# Nanobody replacements against a Sigma-B activity negative regulator

The target is the Sigma-B activity negative regulator from an unclassified Synechococcus.

Target sequence: MIAMASASPSHRESFLVPSQLDGVGEVLARFERLRSAQINDTLWVEGQTALMEGFTNAVRHAHRDLSPPPPIAIELSRSSVELRIQIDDHGPGYDMEEAWRQLDREQASSDYDPLEREAHWGLVLLRQLQRQRGWQITYQRRREQGYRLSISHRIDPLPSQAPSGAGSGG

Starting nanobody, numbered sequentially along the chain: EVQLVESGGGLVQPGRSLTLSCAASGFKSVLRLMGWYRQAPGKQRELVAAIFVTFERYADSVKGRFTISRDNAKNSIYLQMNSLRPEDTALYYCAAADKIIERKYWGQGTQVTVSS

Computed backbone of the complex, before any changes:
């Protein structure tokens, strides 16, 4: 009986983080532990960004009216075929599809300015990742209370050669 | 503290090119949304181009002529301006938004003048 699989290991980080924006550094540090040669640089940056936007949304919007706000539960995982992010909040949720439709109407205006609408840019980014970059993103009510943001992307099979980043660290 | 410093403006003839640079300093965190804005005399400031992670957005008036790019190692963005026209004459500002701390930063601007 092999205690661990060597060909396609599952890496998992499951943790609670305080509902505070200054926690984003710890969240991203945990995500770094999932880094793999299977994940090209573009996909990696997209994942970091999606995680950051999802976490900040939980803090700023989902938990806005909660006092004290409860910790946010995060699960990060990588298998041989998938990179997955799960963020559980305790808020009342919102209709993400309707929010995207409202943002689409605003973006159609010739005077749209992303810096003036930065609070909504995270949702626009998540929509673009879903529509244009193959990310699967859902925001669904949990059985007990709160909502789950699920973000995932397929990972291509590992190349037959060693990762290129070894030995370049200073 | 945080500073944005633009450079590369100047006087050029129509049809020529310029490259604007914006160097950010004083940041301890990663900037994810940065952009270029411009304001001509008597006009409202308008977006020229913005870059967010891997996504770029351009004002319709500059699409196909201007290209925004970013160098994360230098914490800098650039605006390549090709086929310049007199109506591109403006004071060009670099701007950045740090979504983590909800702060916006603006540079002092660099003048671009397109004239015969």
């Amino acid at each position: 009986m092999i205690a661990m699989a060597s060909a396609s290991p599952s890496h998992r980080e499951s943790f609670l983080v305080p509902s505070q924006l200054d926690g984003v550094g710890e969240v991203l540090a945990r995500f770094e532990r999932l880094r793999s040669a299977q994940i090209n640089d573009t996909l990696w940056v997209e994942g970091q960004t999606a995680l950051m936007e999802g976490f900040t949304n939980a803090v700023r919007h989902a938990h806005r009216d909660l006092s004290p706000p409860p910790p946010i539960a995060i699960e990060l995982s990588r298998s041989s075929v998938e990179l997955r992010i799960q963020i559980d909040d305790h808020g009342p949720g919102y209709d993400m599809e309707e929010a995207w439709r409202q943002l689409d109407r605003e973006q159609a205006s010739s005077d749209y300015d992303p810096l003036e609408r930065e609070a909504h840019w995270g949702l626009v980014l998540l929509r673009q990742l879903q529509r244009q970059r193959g990310w699967q993103i859902t925001y669904q009510r949990r059985r007990e209370q709160g909502y789950r943001l699920s973000i995932s992307h397929r990972i291509d099979p590992l190349p037959s050669q060693a990762p290129s980043g070894a030995g370049s660290g200073g | 503290e945080v500073q944005l410093v633009e450079s590369g403006g100047g006087l050029v003839q129509p049809g020529r090119s310029l490259t604007l640079s914006c160097a950010a300093s004083g940041f301890k965190s990663v900037l994810r949304l940065m952009g270029w804005y411009r304001q001509a005399p008597g006009k409202q400031r308008e977006l020229v181009a913005a870059i967010f992670v891997t996504f770029e957005r351009y004002a319709d008036s500059v699409k196909g002529r201007f290209t925004i790019s970013r160098d994360n190692a230098k914490n800098s963005i650039y605006l390549q301006m090709n086929s310049l026209r007199p109506e591109d004459t403006a004071l060009y500002y670099c701007a950045a938004a740090d979504k983590i701390i909800e702060r916006k930063y603006w540079g002092q601007g660099t003048q671009v003048t397109v004239s015969s």

All structures and binding effects here come from computation, not measurement.

## Step 1: Leu33Ile and Arg57Gly

In the nanobody, CDR1 Leu33 rests on target Leu115, while CDR2 Arg57 touches target Tyr112 and hydrogen-bonds to the Gln107 backbone. Replacing them with isoleucine and glycine is predicted to be harmful, so the starting design remains the parent. No reliable pose emerges to explain why.

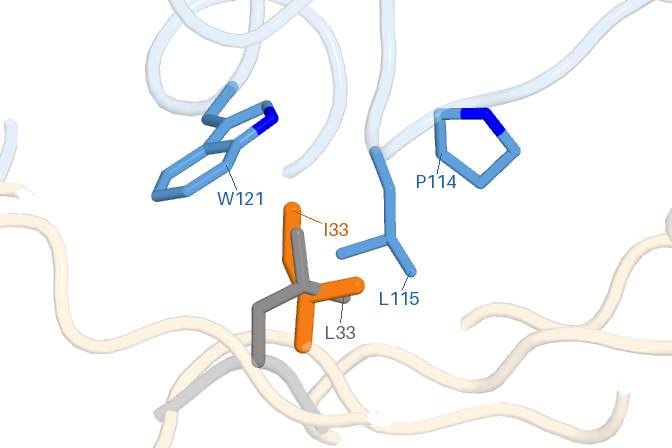
Leu33Ile near target Pro114, Leu115 and Trp121, with the old side chain gray, the new one orange and target residues blue. These views use one predicted model apiece and draw its polar contacts as dashes; the description keeps to bonds found in a majority of the models.

## Step 2: Phe52Tyr and Lys99Arg

Phe52 in CDR2 lies against target Trp121 and Leu125; Lys99 in CDR3 touches target Glu53, near the like-charged Arg60. Tyrosine and arginine here are superior by the score and enter the parent.

Tyr52 keeps the ring contacts, adds target Thr49 and hydrogen-bonds to Glu53. Arg99, though still near target Arg60, forms a salt bridge with Glu53, touches Met52 and Trp121, and hydrogen-bonds to the Glu118 backbone. Engaging this acid probably helps, but neither replacement can be credited alone.

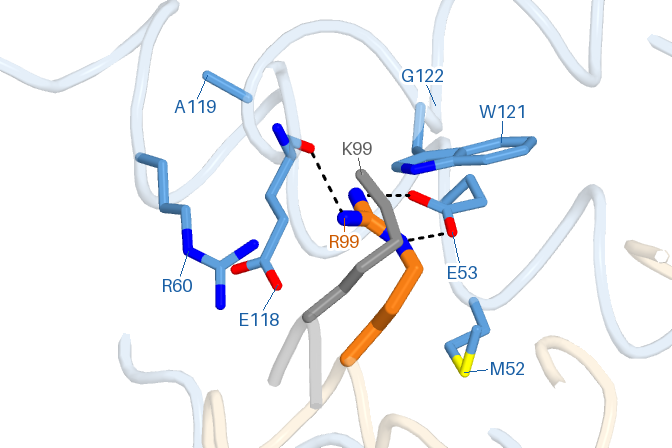
Lys99Arg among target Met52, Glu53, Arg60, Glu118 and Trp121.

## Step 3: Tyr52Leu and Lys104Leu

Leucines replace Tyr52, a partner of target Glu53, and CDR3 Lys104, which grazes target Leu115 and Glu118. The result is inferior by the score. Leu104 meets target Leu115, but Leu52 retains only target Leu125, suggesting that the ring and hydroxyl are missed.

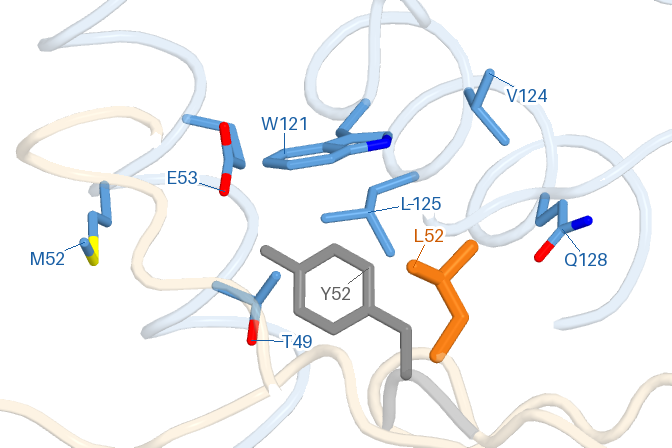
Tyr52Leu with target Thr49, Glu53, Trp121 and Leu125.

## Step 4: Arg57Thr and Arg99His

Arg57, lying on target Tyr112 and Pro114, becomes threonine; Arg99, paired with target Glu53, becomes histidine. This step is predicted to be very harmful. Thr57 has no lasting contact, and His99 keeps only target Trp121. Both side chains may be too short, and histidine is usually uncharged.

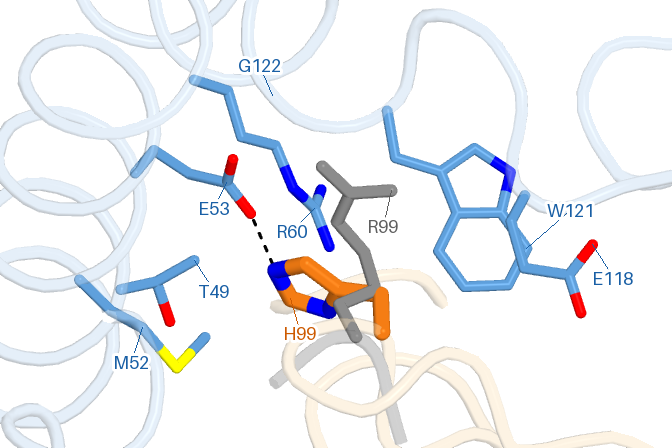
Arg99His near target Met52, Glu53 and Trp121.

## Step 5: Leu33Val and Phe55Thr

Valine replaces Leu33, which touches target Leu115 and Trp121, and threonine replaces CDR2 Phe55, which touches target Gln128. By the score, the pair is inferior to the parent. Those contacts persist and Thr55 adds target Trp121, so the contacts do not explain the decline.

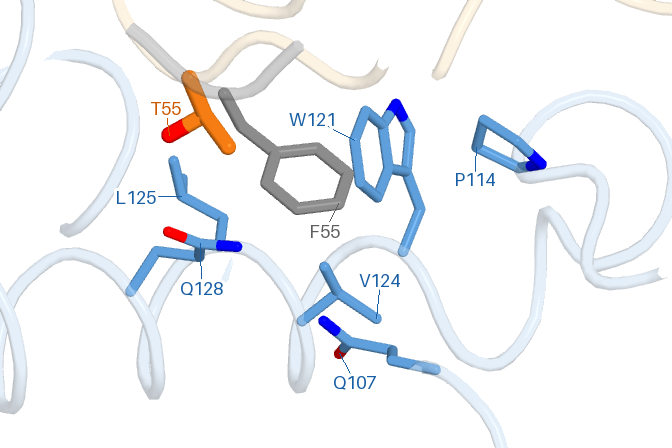
Phe55Thr beside target Trp121, Leu125 and Gln128.

## Step 6: Leu33Ile and Ile100Ala

Leu33, against target Leu115 and Trp121, becomes isoleucine, while CDR3 Ile100, against target Val24 and Met52, becomes alanine. Together they are predicted to be harmful. Ile33 keeps both partners, but Ala100 merely brushes target Leu21, and binder Val53 loses target Glu46. Uncovering the hydrophobic patch beneath position 100 is a plausible cost.

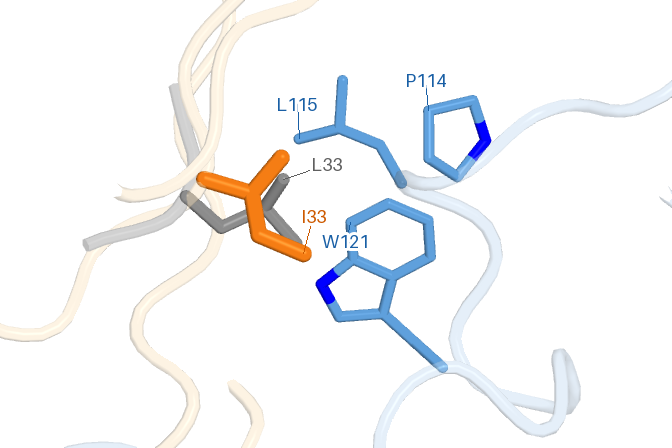
Leu33Ile with target Pro114, Leu115 and Trp121.

## Step 7: Glu102Arg and Arg103Glu

Two CDR3 charges trade places: Glu102 forms a salt bridge with target Arg60, whereas Arg103 has no stable partner. The swap is predicted to be harmless, but brings no clear gain, and the parent stays.

Arg102 now touches a like charge in target Arg60, and Glu103 stays free. New contacts may compensate, including a salt bridge from Arg99 to target Glu118 and a hydrogen bond from framework Tyr37 to the target's Leu115 backbone.

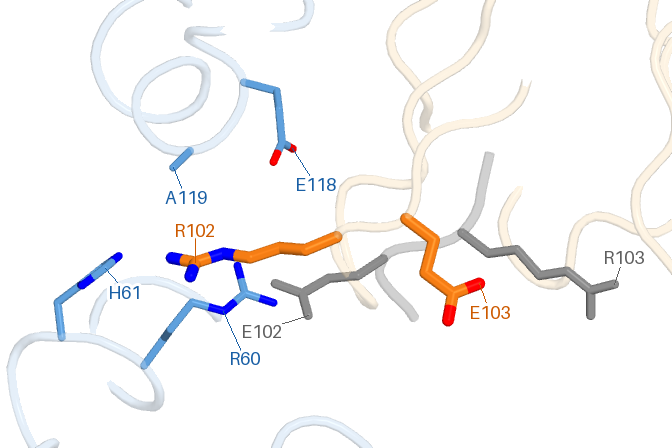
Glu102Arg and Arg103Glu with target Arg60, His61 and Glu118.

## Step 8: Tyr52Thr and Arg99Val

Tyr52 and Arg99, both bonded to target Glu53, become threonine and valine. This design is inferior by the score. The pose moves: Thr52 touches target Leu125 and hydrogen-bonds to Gln128, while Val99 touches target Glu53 without pairing with its charge. Losing the polar anchors may let the nanobody slide.

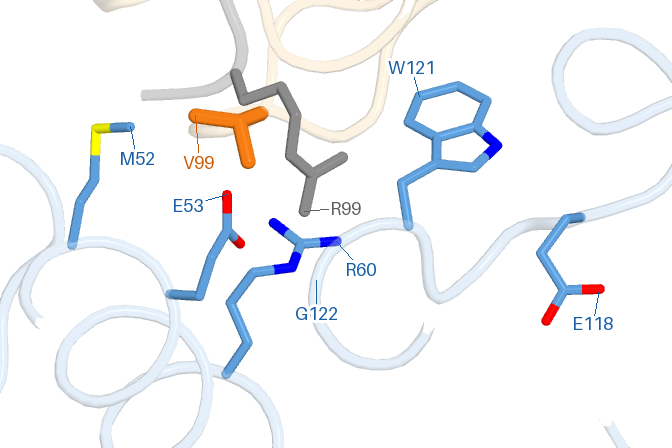
Arg99Val near target Met52, Glu53 and Trp121.

## Step 9: Val53Ser and Ala95Tyr

Serine replaces CDR2 Val53, which sits on target Glu46 and Thr49; tyrosine replaces CDR3 Ala95, which lacks a regular contact. The combination is predicted to be helpful and becomes the parent.

Ser53 hydrogen-bonds to target Thr49, while Tyr95 finds no consistent partner. Binder Thr54 gains target Thr42 and Val45, and Tyr52 gains target Met52, though some contacts with target Tyr112, Asp113 and Leu115 lapse. A small polar residue may seat CDR2 better on the helix, but its effect is not isolated.

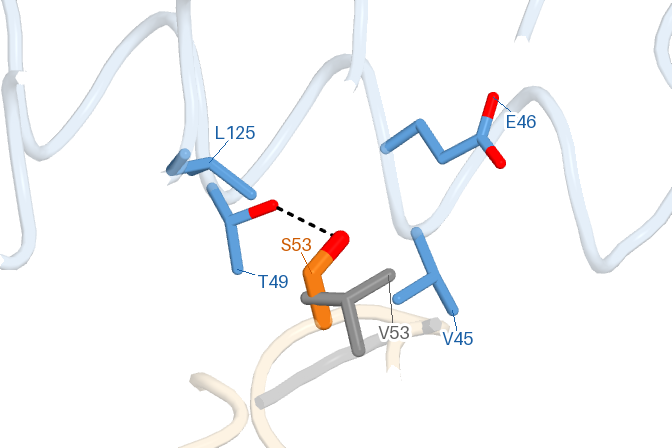
Val53Ser beside target Val45, Glu46 and Thr49.

## Step 10: Tyr52Val and Tyr95Asp

Tyr52, now touching target Thr49, Met52, Glu53, Trp121 and Leu125, becomes valine, and the unengaged Tyr95 becomes aspartate. The parent is superior by the score. Val52 keeps only target Trp121 and Leu125, and Asp95 remains unengaged, so the lost tyrosine contacts at 52 are the likelier cause.

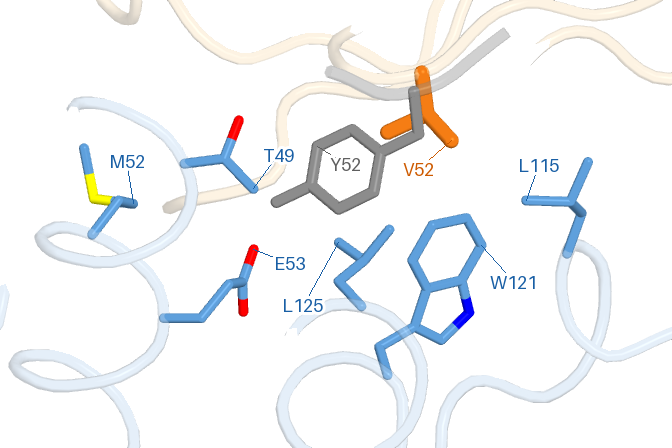
Tyr52Val among target Thr49, Glu53, Trp121 and Leu125.

## Step 11: Arg99His and Lys104Arg

Arg99 and Lys104 form salt bridges with target Glu53 and Glu118, respectively. Changing them to histidine and arginine is predicted to be harmful. Arg104 preserves its bridge, but His99 touches only target Met52, which Tyr52 and Ile100 of the binder both lose. Suspicion falls mainly on position 99.

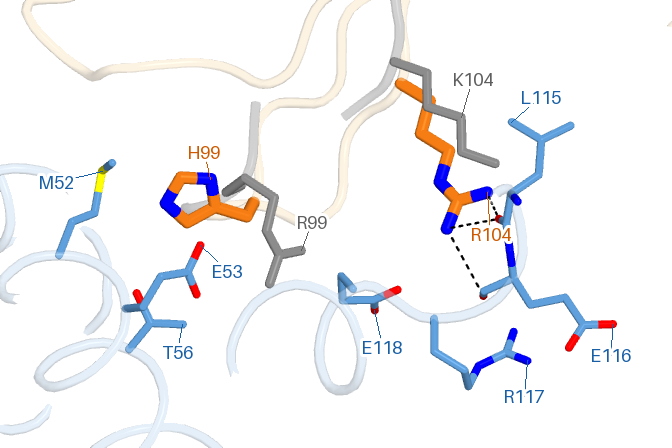
Arg99His and Lys104Arg with target Met52, Glu53 and Glu118.

## Step 12: Tyr52Leu and Ser53Asp

Leucine and aspartate replace Tyr52 and Ser53, which hydrogen-bond to target Glu53 and Thr49. The variant is far inferior by the score. Its placement is too uncertain to read contacts from, though an acid near target Glu46 could compound the loss of tyrosine.

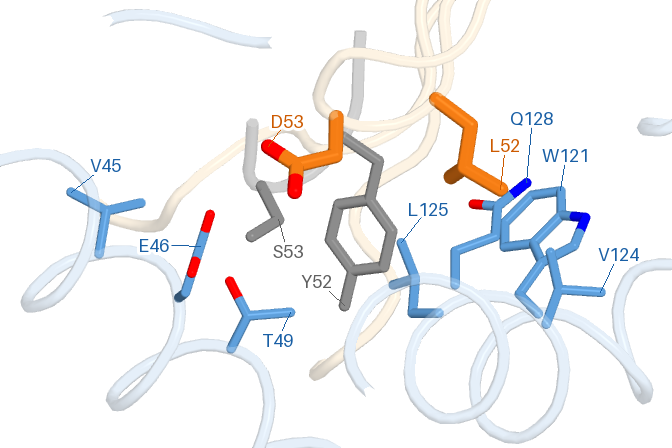
Tyr52Leu and Ser53Asp with target Glu46, Thr49 and Leu125.

## Step 13: Ser53Val and Glu102Arg

Ser53, bonded to target Thr49, reverts to valine, and Glu102, paired with target Arg60, becomes arginine. These replacements are predicted to be harmful. Val53 touches target Val45, Glu46 and Thr49 without the hydrogen bond, and Arg102 faces a like charge. Either could be responsible, despite new hydrogen bonds from binder Arg32 to target Gln48 and Thr49.

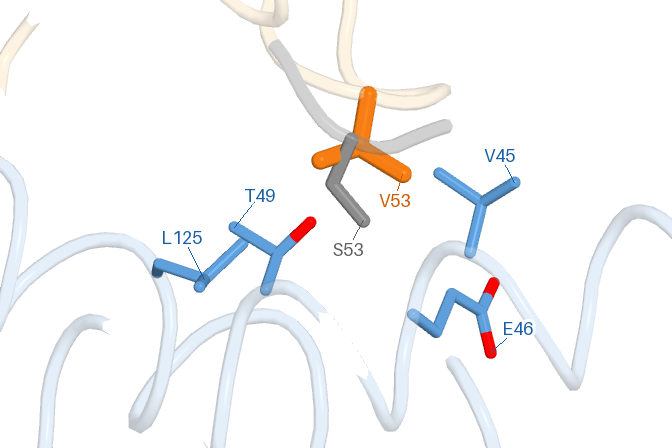
Ser53Val near target Val45, Glu46 and Thr49.

## Step 14: Arg57Gln and Arg99Lys

Glutamine replaces Arg57, on target Pro114 and Trp121, and lysine replaces Arg99, which engages target Met52, Glu53, Arg60, Glu118 and Trp121. By the score, this is markedly inferior. Gln57 retains target Pro114, while Lys99 keeps just a backbone hydrogen bond to target Arg60. Positive charge alone seems unable to reproduce the contacts of arginine's broad, flat tip.

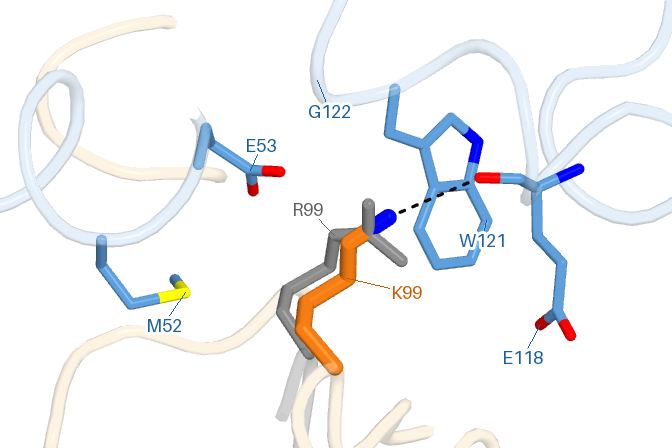
Arg99Lys among target Met52, Glu53, Glu118 and Trp121.

## Step 15: Phe55Ile and Arg99Pro

Phe55, spread over target Leu125, Gln128, Leu129, Gln132 and Arg133, becomes isoleucine; Arg99, bridged to target Glu53, becomes proline. The pair is predicted to be severely harmful. Ile55 loses target Leu125 and Gln132, and Pro99 only skims the surface. Reduced coverage and the missing salt bridge probably both matter, and proline may constrain CDR3.

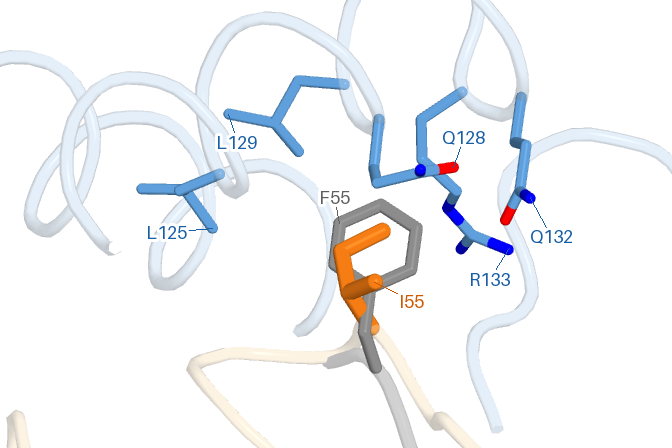
Phe55Ile with target Leu125, Gln128, Leu129, Gln132 and Arg133.

## Step 16: Leu33Phe and Tyr52Phe

Phenylalanines replace Leu33, on target Trp121, and Tyr52, hydrogen-bonded to target Glu53. The outcome is far inferior by the score. Phe33 touches target Trp121 and Leu125, while Phe52 meets only target Leu125 and Gln128. The ring at 52 may drift without its hydroxyl, or be crowded out by Phe33.

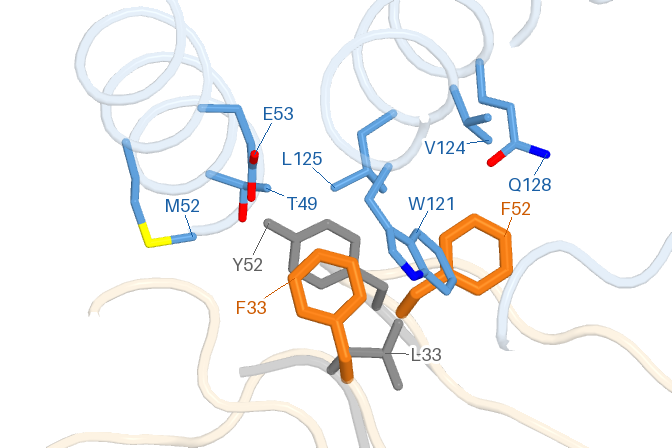
Tyr52Phe and Leu33Phe near target Glu53, Trp121, Leu125 and Gln128.

## Step 17: Ala97Leu and Ile100Val

In CDR3, leucine replaces Ala97, which has no persistent contact, and valine replaces Ile100, which covers target Val24 and Met52. This step is predicted to be helpful, and both replacements are kept.

Leu97 reaches target Trp121, while Val100 preserves the hydrophobic contacts and a backbone hydrogen bond to target Arg60. Binder Leu33 and Tyr95 also gain target Leu115. Fuller nonpolar packing probably outweighs the contact Tyr52 loses with target Met52 and the backbone bond Arg99 loses with target Arg60.

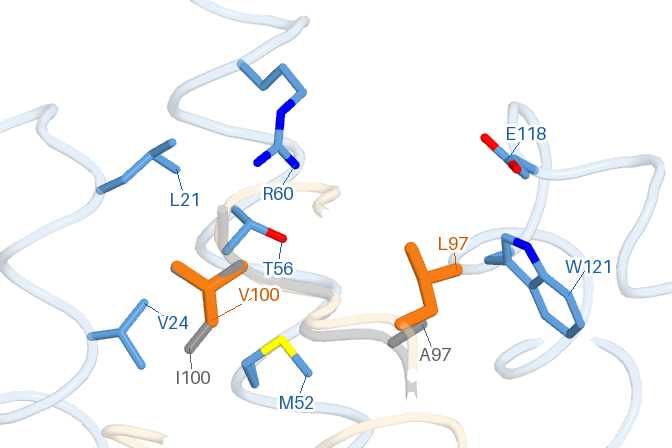
Ile100Val and Ala97Leu among target Val24, Met52, Arg60 and Trp121.

## Phe52Tyr, Val53Ser, Ala95Tyr, Ala97Leu, Lys99Arg and Ile100Val together

The best design combines steps 2, 9 and 17. It is far superior to the start by the score, and its interface is confidently predicted.

Final sequence: EVQLVESGGGLVQPGRSLTLSCAASGFKSVLRLMGWYRQAPGKQRELVAAIYSTFERYADSVKGRFTISRDNAKNSIYLQMNSLRPEDTALYYCYALDRVIERKYWGQGTQVTVSS

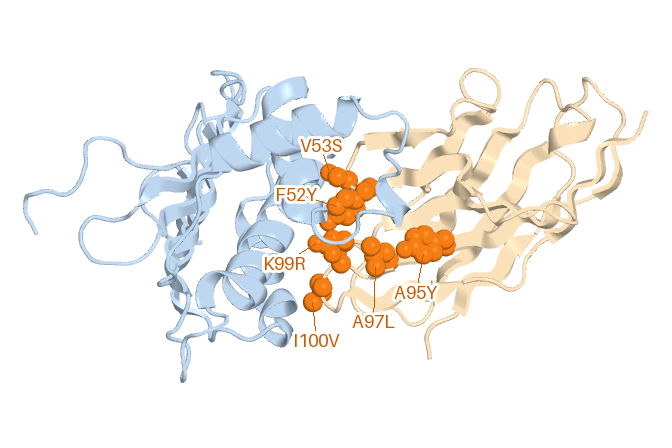
The whole final complex, with the target pale blue, the binder pale orange and side chains that differ from the start as orange spheres.

## What the target wants from a binder

Because replacements come in pairs, individual preferences are inferences. The predictions most consistently favor binder Tyr52 and Arg99, which combine polar bonds to target Glu53 with packing on the surrounding helices.

In CDR2, they favor a small hydroxyl side chain at 53 for target Thr49 and an aromatic ring at 55 for target Leu125 through Arg133. They also favor aliphatic residues at binder 33 and 97 against target Trp121, and valine or isoleucine at 100 over target Val24 and Met52. Binder Tyr37, Leu47 and Tyr95 gather around target Leu115. Binder Glu102 and Lys104 complement target Arg60 and Glu118, although the bridge at 102 is dispensable in one charge swap.

The predictions disfavor designs that replace Tyr52 or Arg99, even with close relatives, and those that shorten Arg57, remove the ring at 55 or trim position 100 to alanine.